User: What surface of Lon protease does this minibinder cover?

Target sequence, possibly a single domain of the protease: MNAERSERIEIPALPLRDVVVYPHMVIPLFVGREKSIRCLEAAMDQDKKVLMVAQKDATMDEPGVNDLFSVGTVASILQMLKLPDGTVKVLVEGIQRARITTLADNGEHFSAQAEYLASTSIDEQEQEVMIRTAVNQFDGYIKLNKKIRRKS

Starting binder: MSEEDFSRLMYAHNLGIMQMKGEIEISKKTAREFVKFLEKLAKTKLSKAARKLVKRNLKFYKEIINN

In silico complex, binder last:
Amino acid sequence: MNAERSERIEIPALPLRDVVVYPHMVIPLFVGREKSIRCLEAAMDQDKKVLMVAQKDATMDEPGVNDLFSVGTVASILQMLKLPDGTVKVLVEGIQRARITTLADNGEHFSAQAEYLASTSIDEQEQEVMIRTAVNQFDGYIKLNKKIRRKS
Amino acid sequence: MSEEDFSRLMYAHNLGIMQMKGEIEISKKTAREFVKFLEKLAKTKLSKAARKLVKRNLKFYKEIINN
């Protein structure tokens, strides 16, 4: 008799700058950082699962363990293609949200111990936080685009 | 908002960010589909933040259609 659905997993972890991967979302990602490519390769050699976790600062090129949020989304790698310029195009499907209990850098890529969250749904308060974050991200990129256009 | 609407709104946001970063180019067909969705969503009860995000995305995707 198993009393609780408290599944602990060990999984390669992929930091994301500013894209939000959510359960059931299918989205292409373009990965250029070498550590992130190794993370995807490790996942492909195993069960094709990767924990997608947001960076606290989207502009950080080399995040450490303390630079990532503590909740992410376990995703399945549906397709992976290495492009001529060394960038990797990966098609992922979000499966389930998970809490990181331990995050380590094993010299190749991040590896996480995580627990699946019991519910994959998001309540209204959490929706509001994510929406407010998205507004700030969008406004920031709009300002960058306006600067580029004015320089033309 | 419903989970389906929330997921689709965040997807539109993600693709918009990726295009502004130069990572993808969103087709006019995809932009038209998002505009239809966003206009429908704008007619529903939304928080102030959600209405702002919808408005930002509508402007963004309409510009793609018109270019």
């Amino acid at each position: 008799m198993n009393a609780e659905r408290s599944e602990r997993i060990e999984i390669p972890a992929l930091p994301l700058r500013d894209v939000v991967v959510y359960p059931h979302m299918v989205i292409p990602l373009f990965v250029g950082r070498e550590k992130s490519i190794r993370c995807l390769e490790a996942a492909m050699d195993q069960d094709k699962k990767v924990l997608m976790v947001a960076q606290k600062d989207a502009t950080m090129d080399e995040p450490g363990v303390n630079d990532l949020f503590s909740v992410g989304t376990v995703a399945s790698i549906l397709q992976m293609l290495k492009l001529p310029d060394g960038t990797v195009k990966v098609l992922v499907e979000g499966i389930q949200r998970a809490r990181i209990t331990t995050l380590a850098d094993n010299g190749e890529h991040f590896s996480a111990q995580a627990e699946y969250l019991a519910s994959t749904s998001i309540d209204e308060q959490e929706q509001e936080v994510m929406i407010r974050t998205a507004v700030n991200q969008f406004d920031g990129y709009i300002k960058l685009n306006k600067k580029i256009r004015r320089k033309s | 908002m419903s989970e389906e609407d929330f997921s689709r709104l965040m997807y539109a946001h993600n693709l918009g960010i990726m295009q502004m970063k130069g990572e993808i180019e969103i087709s006019k067909k995809t932009a038209r589909e998002f505009v239809k969705f966003l206009e429908k969503l704008a007619k529903t009860k939304l928080s102030k933040a959600a209405r702002k995000l919808v408005k930002r995305n509508l402007k963004f995707y309409k510009e793609i259609i018109n270019n």

Advisor: It covers a target helix bearing I131, A134, V135, F138 and Y141, plus neighbouring loops and strands from D18 to F30. The binder's first and third helices supply most contacts. All structures and binding effects here are computed, not measured, and may be mistaken.

User: The first round changes binder M to Q at position 20 and L to F at position 53. M20 lies against target F138, Y141, I142 and N145, and L53 against I131, A134 and V135. Is this a predicted improvement?

Advisor: No, it's a step backward, so the starting binder stays. F53 keeps the same partners, but Q20 only grazes target Y141 and K146. A polar amide probably suits this greasy patch poorly, though either mutation could contribute.

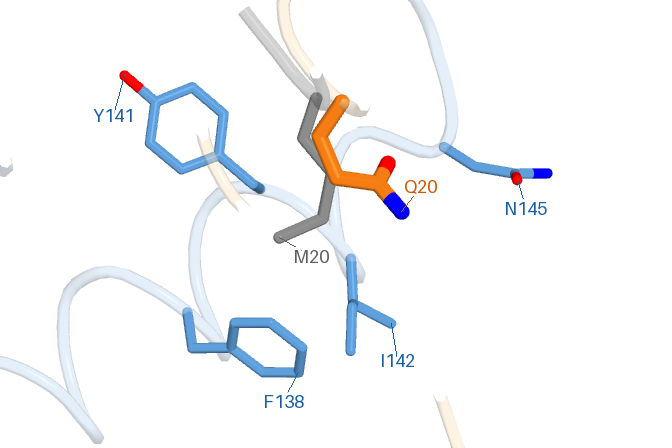
M to Q at position 20 near target F138, Y141, I142 and N145, with the old side chain gray, the new orange and target residues blue. These views use one predicted model apiece and draw its polar contacts as dashes; the description keeps to bonds found in a majority of the models.

User: Next come M to H at position 1 and K to H at position 21. M1's backbone hydrogen-bonds to target Q127, while K21 pairs with D18 and leans on Y141. Is modelled binding tighter or looser?

Advisor: Far looser. The variant has no reliable placement, so its contacts are unknown. Mostly neutral histidine would be a poor salt-bridge partner for target D18, which is one possible cause.

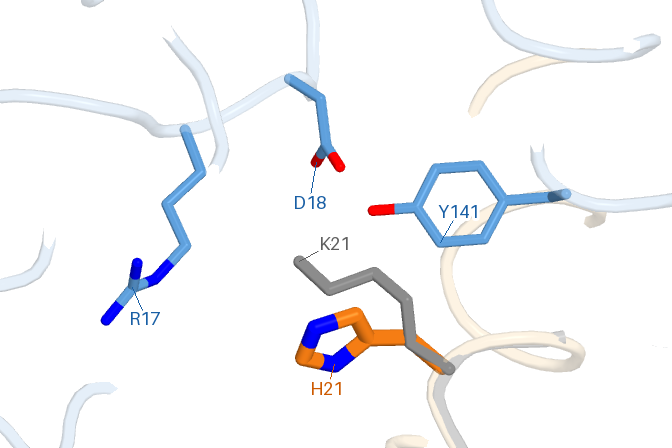
K to H at position 21, overlaid on the earlier pose, near target R17, D18 and Y141.

User: Take F to Y at position 6 and F to R at position 60. F6 nestles among target Y22, I122, Q127, M130 and I131, and F60 meets F138. Favourable or unfavourable?

Advisor: Unfavourable, by prediction. Y6 keeps its neighbours and hydrogen-bonds to target Y22, while R60 scarcely reaches F138. Losing the contact between two aromatic rings may outweigh the new bond.

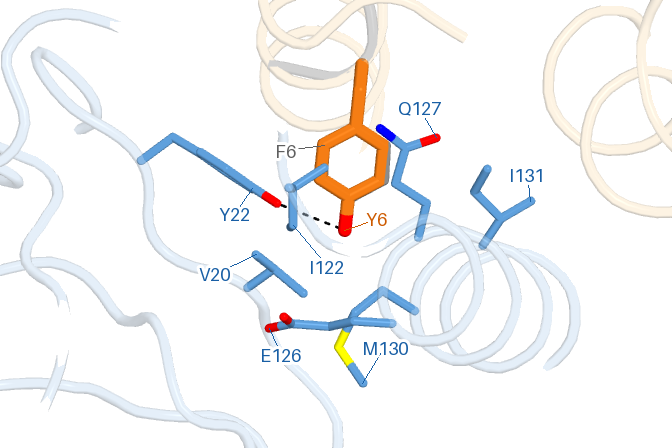
F to Y at position 6, with the old binder overlaid on the new pose, near target Y22, I122, Q127, M130 and I131.

User: Would you expect M to Y at position 10 and K to V at position 52 to loosen the hold? M10 brushes target M25 and A134, and K52 rests on V135.

Advisor: No, the predicted hold is about unchanged, and the starting binder stays. Y10 settles against target M130 and A134, and V52 still meets V135. The added contact brings no evident gain.

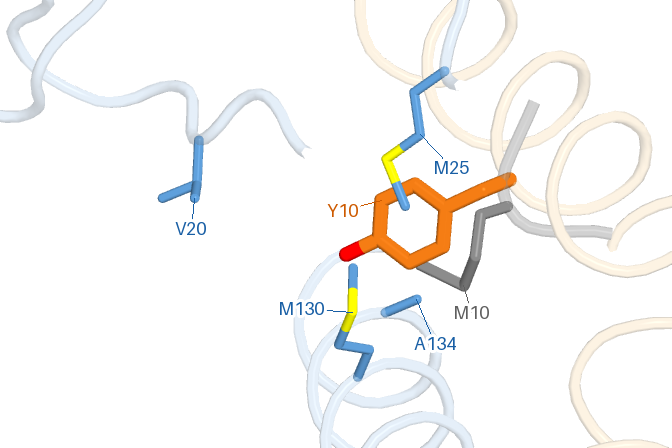
M to Y at position 10 near target V20, M25, M130 and A134.

User: What about K to L at position 52 and N to Q at position 57, which touch target V135 and F138 respectively? An improvement?

Advisor: Yes, a predicted improvement, and this becomes the best design so far. Both residues keep their partners, and binder R56 now reaches target I142. Leucine may suit the nonpolar V135, but valine brought no gain in its pairing, and the credit here cannot be divided.

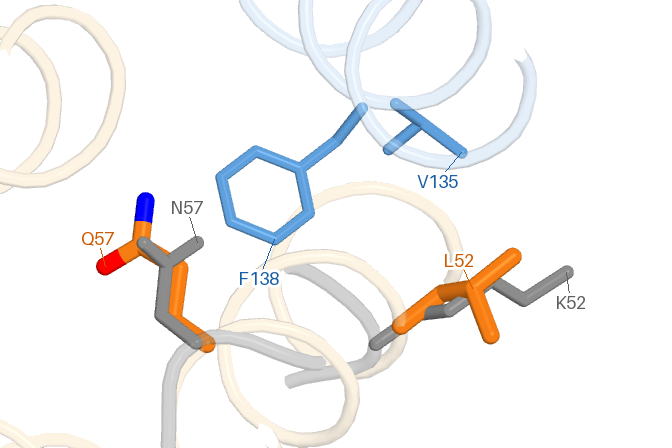
K to L at position 52 and N to Q at position 57 near target V135 and F138.

User: On that design, try K to E at position 21 and G to D at position 22. K21 has its salt bridge to target D18, and G22 has no steady partner. Tighter or looser?

Advisor: Looser, in the prediction. E21 hydrogen-bonds to target Y141, and D22 finds no partner. Reversing the charge removes the bridge to D18, the likeliest cost.

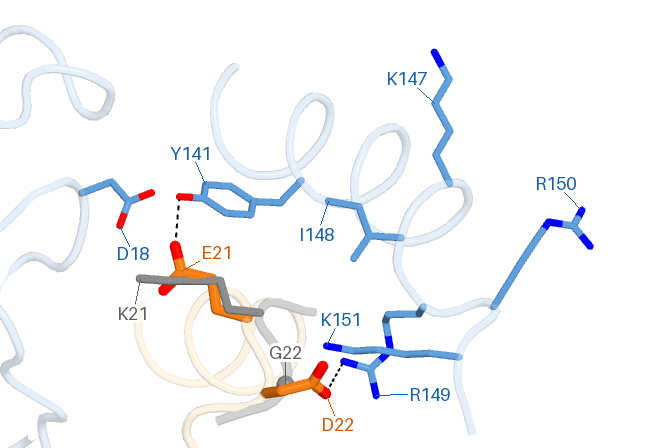
K to E at position 21 and G to D at position 22 near target D18, Y141 and K147 through K151.

User: How do you rate Y to E at position 11 with L back to K at position 52? Y11 lies on target M25 and I27, and L52 on V135.

Advisor: Unfavourable for predicted binding. K52 still meets target V135, but E11 keeps only M25, and binder K59 sits near the like-charged target K146. Glutamate probably covers the hydrophobic strand less well than a ring does.

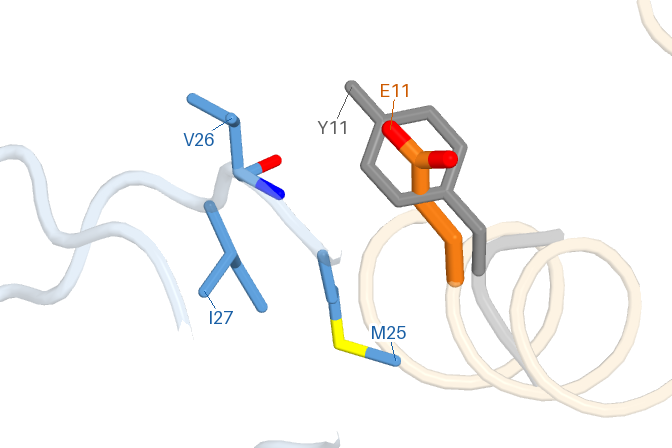
Y to E at position 11 near target M25, V26 and I27.

User: Should F to H at position 6 and I to Y at position 17 loosen the hold? F6 fills its pocket beside target M130, and I17 touches D18, Q137, F138 and Y141.

Advisor: Yes, the modelled hold loosens greatly. H6 hydrogen-bonds to the backbone of target Q127 but loses Y22 and I122, while Y17 loses D18 and F138. Both sites seem to prefer their original nonpolar shapes.

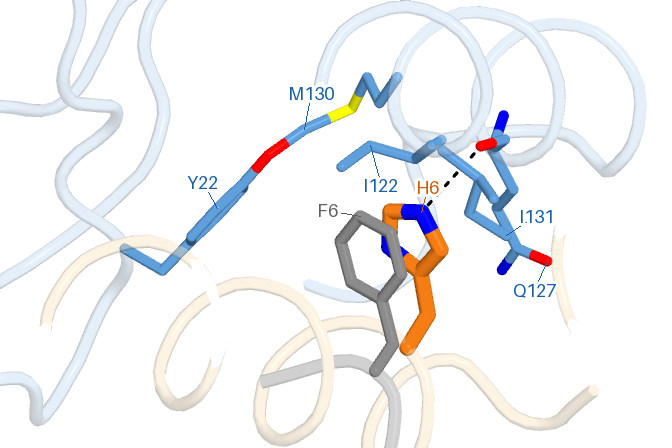
F to H at position 6 near target Y22, I122, Q127, M130 and I131.

User: Now M to H at position 1 comes with L to E at position 9. M1's backbone bonds to target Q127, and L9 touches I131. Is that an improvement?

Advisor: No, it's predicted to be a large step backward, with no dependable pose. A charge against target I131 could be costly, but H1 appears in both variants that lack a pose, so it is also suspect.

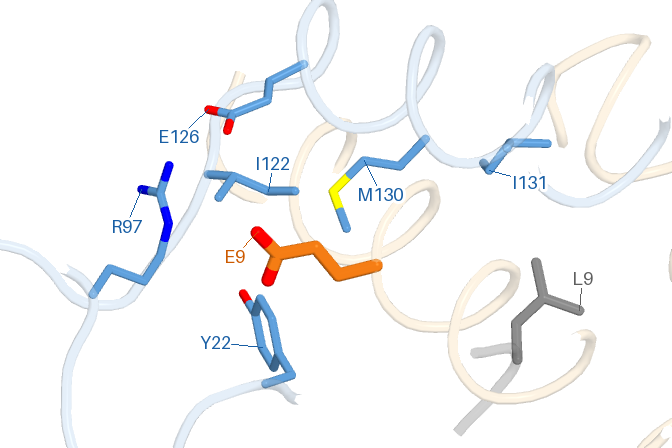
L to E at position 9, overlaid on the earlier pose, near target Y22, I122, M130 and I131.

User: This round pairs Y to E at position 11 with Q to Y at position 19. Y11 covers target M25 and I27, and Q19 has no lasting contact. Tighter or looser?

Advisor: Looser, as modelled. E11 just skims target M25 and V26, and Y19 has no steady partner. A second setback with E11, this time with L52 intact, points toward the lost tyrosine.

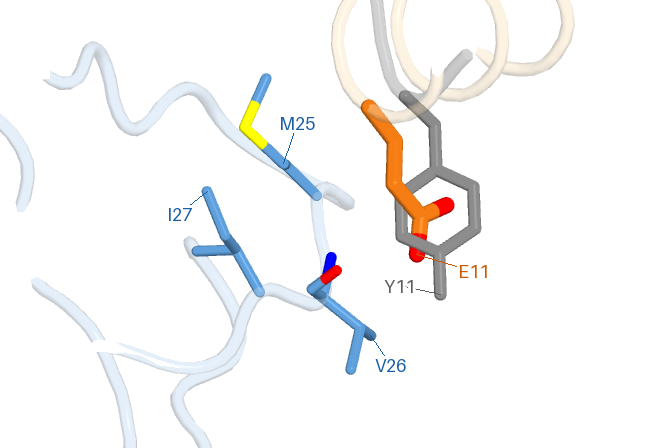
Y to E at position 11 beside target M25, V26 and I27.

User: Is S to E at position 7 with Y to L at position 11 favourable? S7 touches target Y22, and Y11 sits on M25 and I27.

Advisor: Unfavourable, the prediction says. The binder shifts, putting E7 on target H24 and L11 on L78 and E93, while binder F6 loses target I122. Hydrophobicity alone may not suffice at position 11, though E7 could also drive the move.

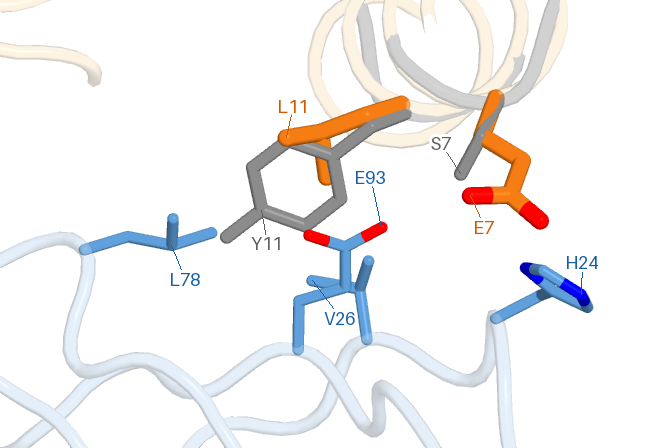
S to E at position 7 and Y to L at position 11, with the old binder overlaid on the new pose, near target H24, V26, L78 and E93.

User: Would M to K at position 1 and M to H at position 20 loosen things? M1's backbone bonds to target Q127, and M20 spans F138, Y141 and I142.

Advisor: Yes, the computed hold is much looser. K1 has no stable contact, and H20 keeps target Y141 and I142 but loses F138. As with glutamine, a more polar residue seems a poor substitute for M20, although position 1 may share the blame.

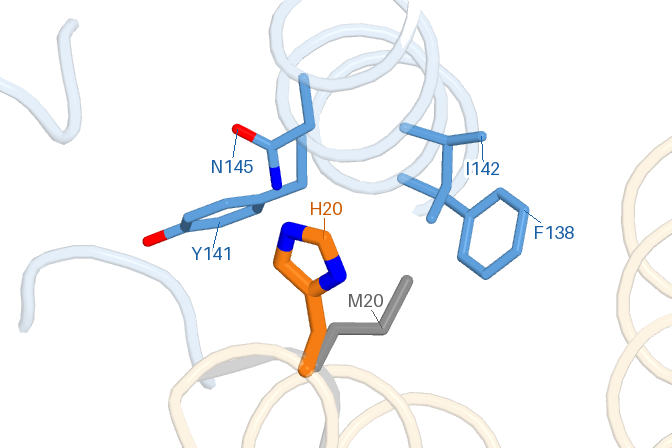
M to H at position 20 near target F138, Y141, I142 and N145.

User: Consider E to K at position 3 and K to I at position 21. E3 touches target Y22 and S121, and K21 bridges to D18. Any improvement?

Advisor: No, a predicted step backward. The pose shifts, K3 has no steady partner, and I21 meets target L91 and Y141. Binder Y11 also leaves its strand. Isoleucine cannot pair with target D18, again suggesting that the positive charge matters.

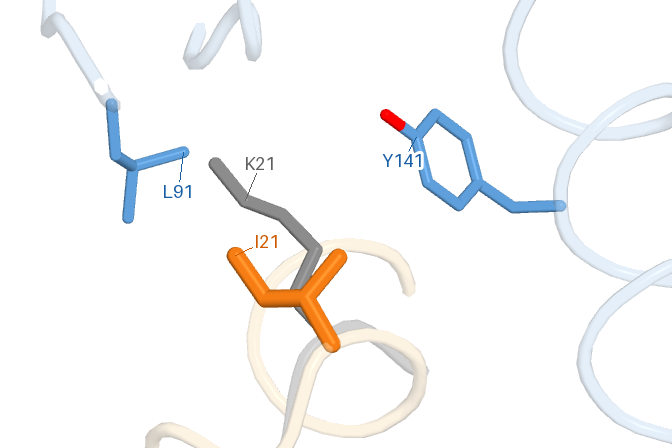
K to I at position 21, with the old binder overlaid on the new pose, near target L91 and Y141.

User: Does E to D at position 3 with E to A at position 23 bind more tightly or loosely? E3 lies by target Y22 and S121, and E23 by F30.

Advisor: More loosely, by prediction. D3 hydrogen-bonds to the backbone of target S121 but loses Y22, and A23 still touches F30. Binder Y11 and I24 lose target I27 and F30 respectively, so thinner coverage of the strand may be responsible.

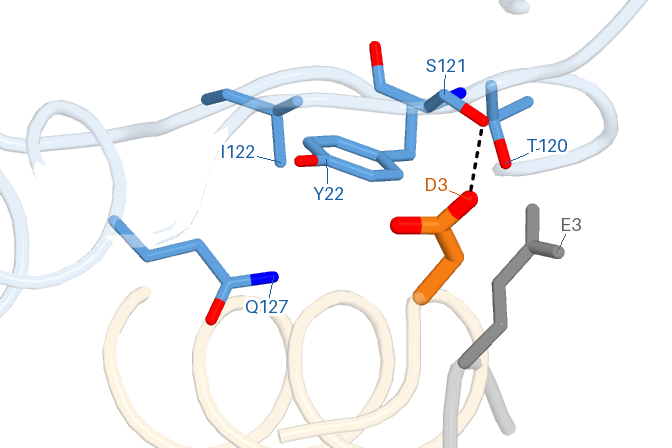
E to D at position 3 near target Y22, T120, S121, I122 and Q127.

User: How about E to S at position 3 and L to Y at position 53? E3 touches target Y22 and S121, and L53 covers I131, A134 and V135. Favourable or unfavourable?

Advisor: Favourable in the prediction, making this the best design so far. S3 hydrogen-bonds to the backbone of target I122, and Y53 adds F138 to leucine's partners. The earlier F53 did not reach F138, so tyrosine's extra length may help, though neither mutation is tested alone.

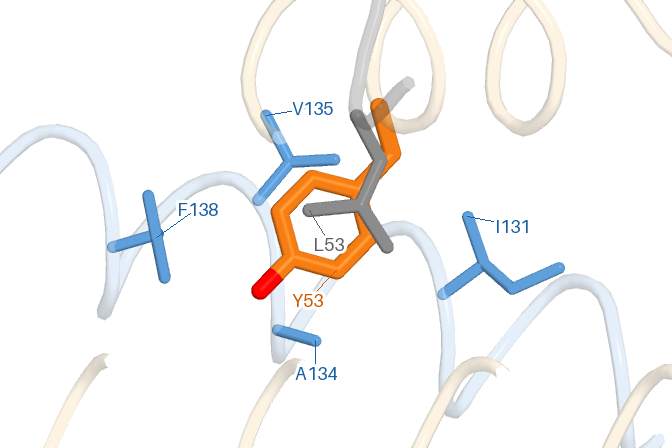
L to Y at position 53 near target I131, A134, V135 and F138.

User: From there, would I to F at position 24 and R to A at position 56 loosen the hold? I24 grazes target F30, and R56 forms a salt bridge with D139.

Advisor: Yes, the predicted hold loosens sharply. F24 rests on target P28, while A56 only brushes F138. Alanine has neither the reach nor the charge for D139, which probably explains much of the drop.

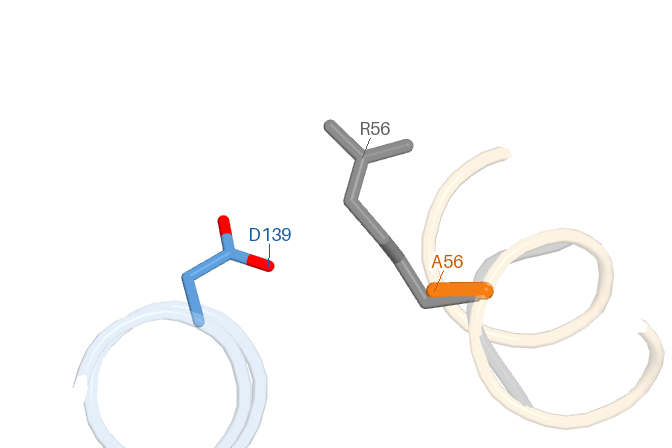
R to A at position 56 near target D139.

User: Next are S to I at position 7 and Q to Y at position 19. S7 now only skims target Y22, P23 and M25, and Q19 has no steady partner. An improvement?

Advisor: Yes, a predicted improvement, and the new best design so far. I7 lies against target Y22 and I122, and binder M10 gains target M130. Y19 hardly touches target R149, so the hydrophobic isoleucine is the likelier contributor.

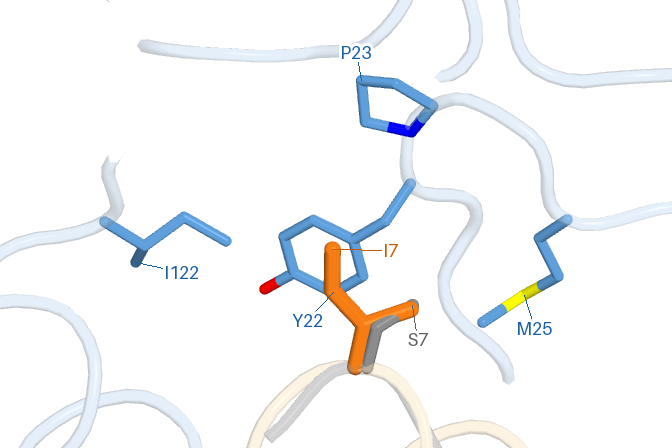
S to I at position 7 near target Y22, P23, M25 and I122.

User: On that design, try Y to R at position 11 and A to I at position 50. Y11 rests on target M25, and A50 lightly touches I131. Tighter or looser?

Advisor: Much looser, as computed. R11 hydrogen-bonds to the backbone of target V26 but gives up M25, and I50 presses on I131. Losing the ring fits the other results at position 11, though bulk at position 50 may also hurt.

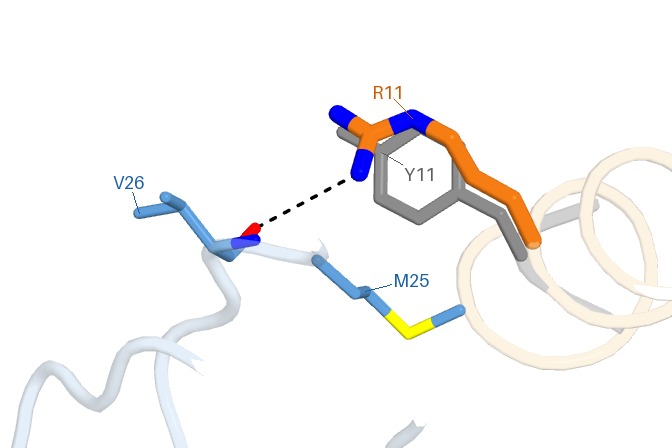
Y to R at position 11 near target M25 and V26.

User: Is E to I at position 23 with A to K at position 50 favourable? E23 lies on target F30, and A50 grazes I131.

Advisor: Unfavourable for modelled binding. I23 keeps target F30, and K50 forms salt bridges with E124 and E128 and a hydrogen bond with Q127. Binder L9 loses target I131, but the contacts don't really explain the result.

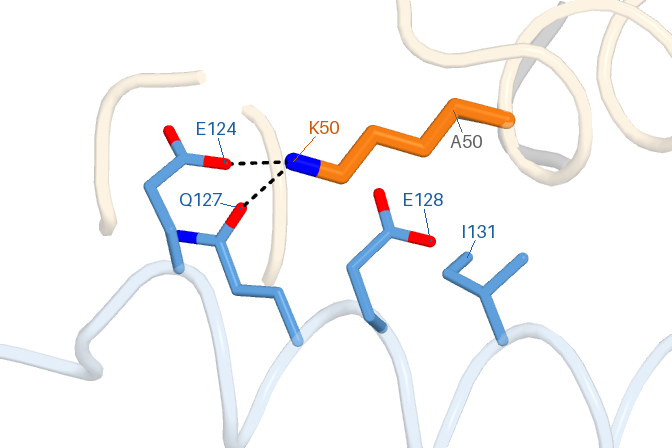
A to K at position 50 near target E124, Q127, E128 and I131.

User: Which design is best overall?

Advisor: The one carrying S3, I7, Y19, L52, Y53 and Q57. It is predicted to bind far better than the start, with a confidently modelled interface.

Final binder: MSSEDFIRLMYAHNLGIMYMKGEIEISKKTAREFVKFLEKLAKTKLSKAARLYVKRQLKFYKEIINN

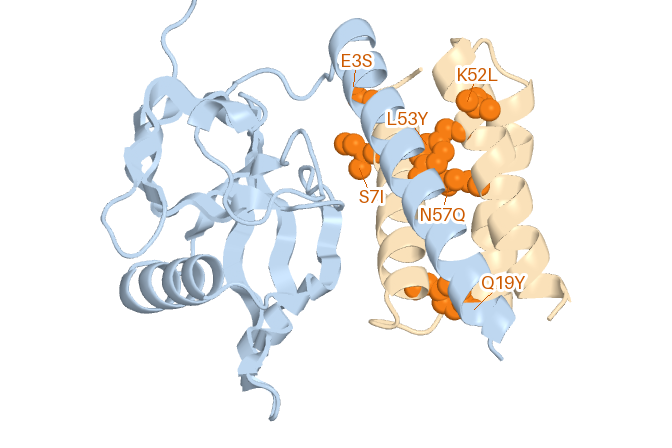
The whole final complex, with the target pale blue, the binder pale orange and side chains that differ from the start as orange spheres.

User: What does this target want from a binder?

Advisor: The predictions favour broad hydrophobic coverage. Binder F6 and I7 cover target Y22 and I122, and binder Y11 lies on target M25. Along the target helix from I131 to I142, the favoured binder residues are nonpolar L9, I17 and M20 and aromatic Y53 and F60. Two positive charges flank this core, with binder K21 pairing with target D18 and binder R56 with target D139. A small polar residue, serine, suits binder position 3.

The predictions argue against removing either salt bridge, replacing M1 or Y11, putting polar side chains on the hydrophobic patches, or enlarging A50. New hydrogen bonds often fail to offset lost packing. Since the mutations come in pairs, each single-position preference remains an inference.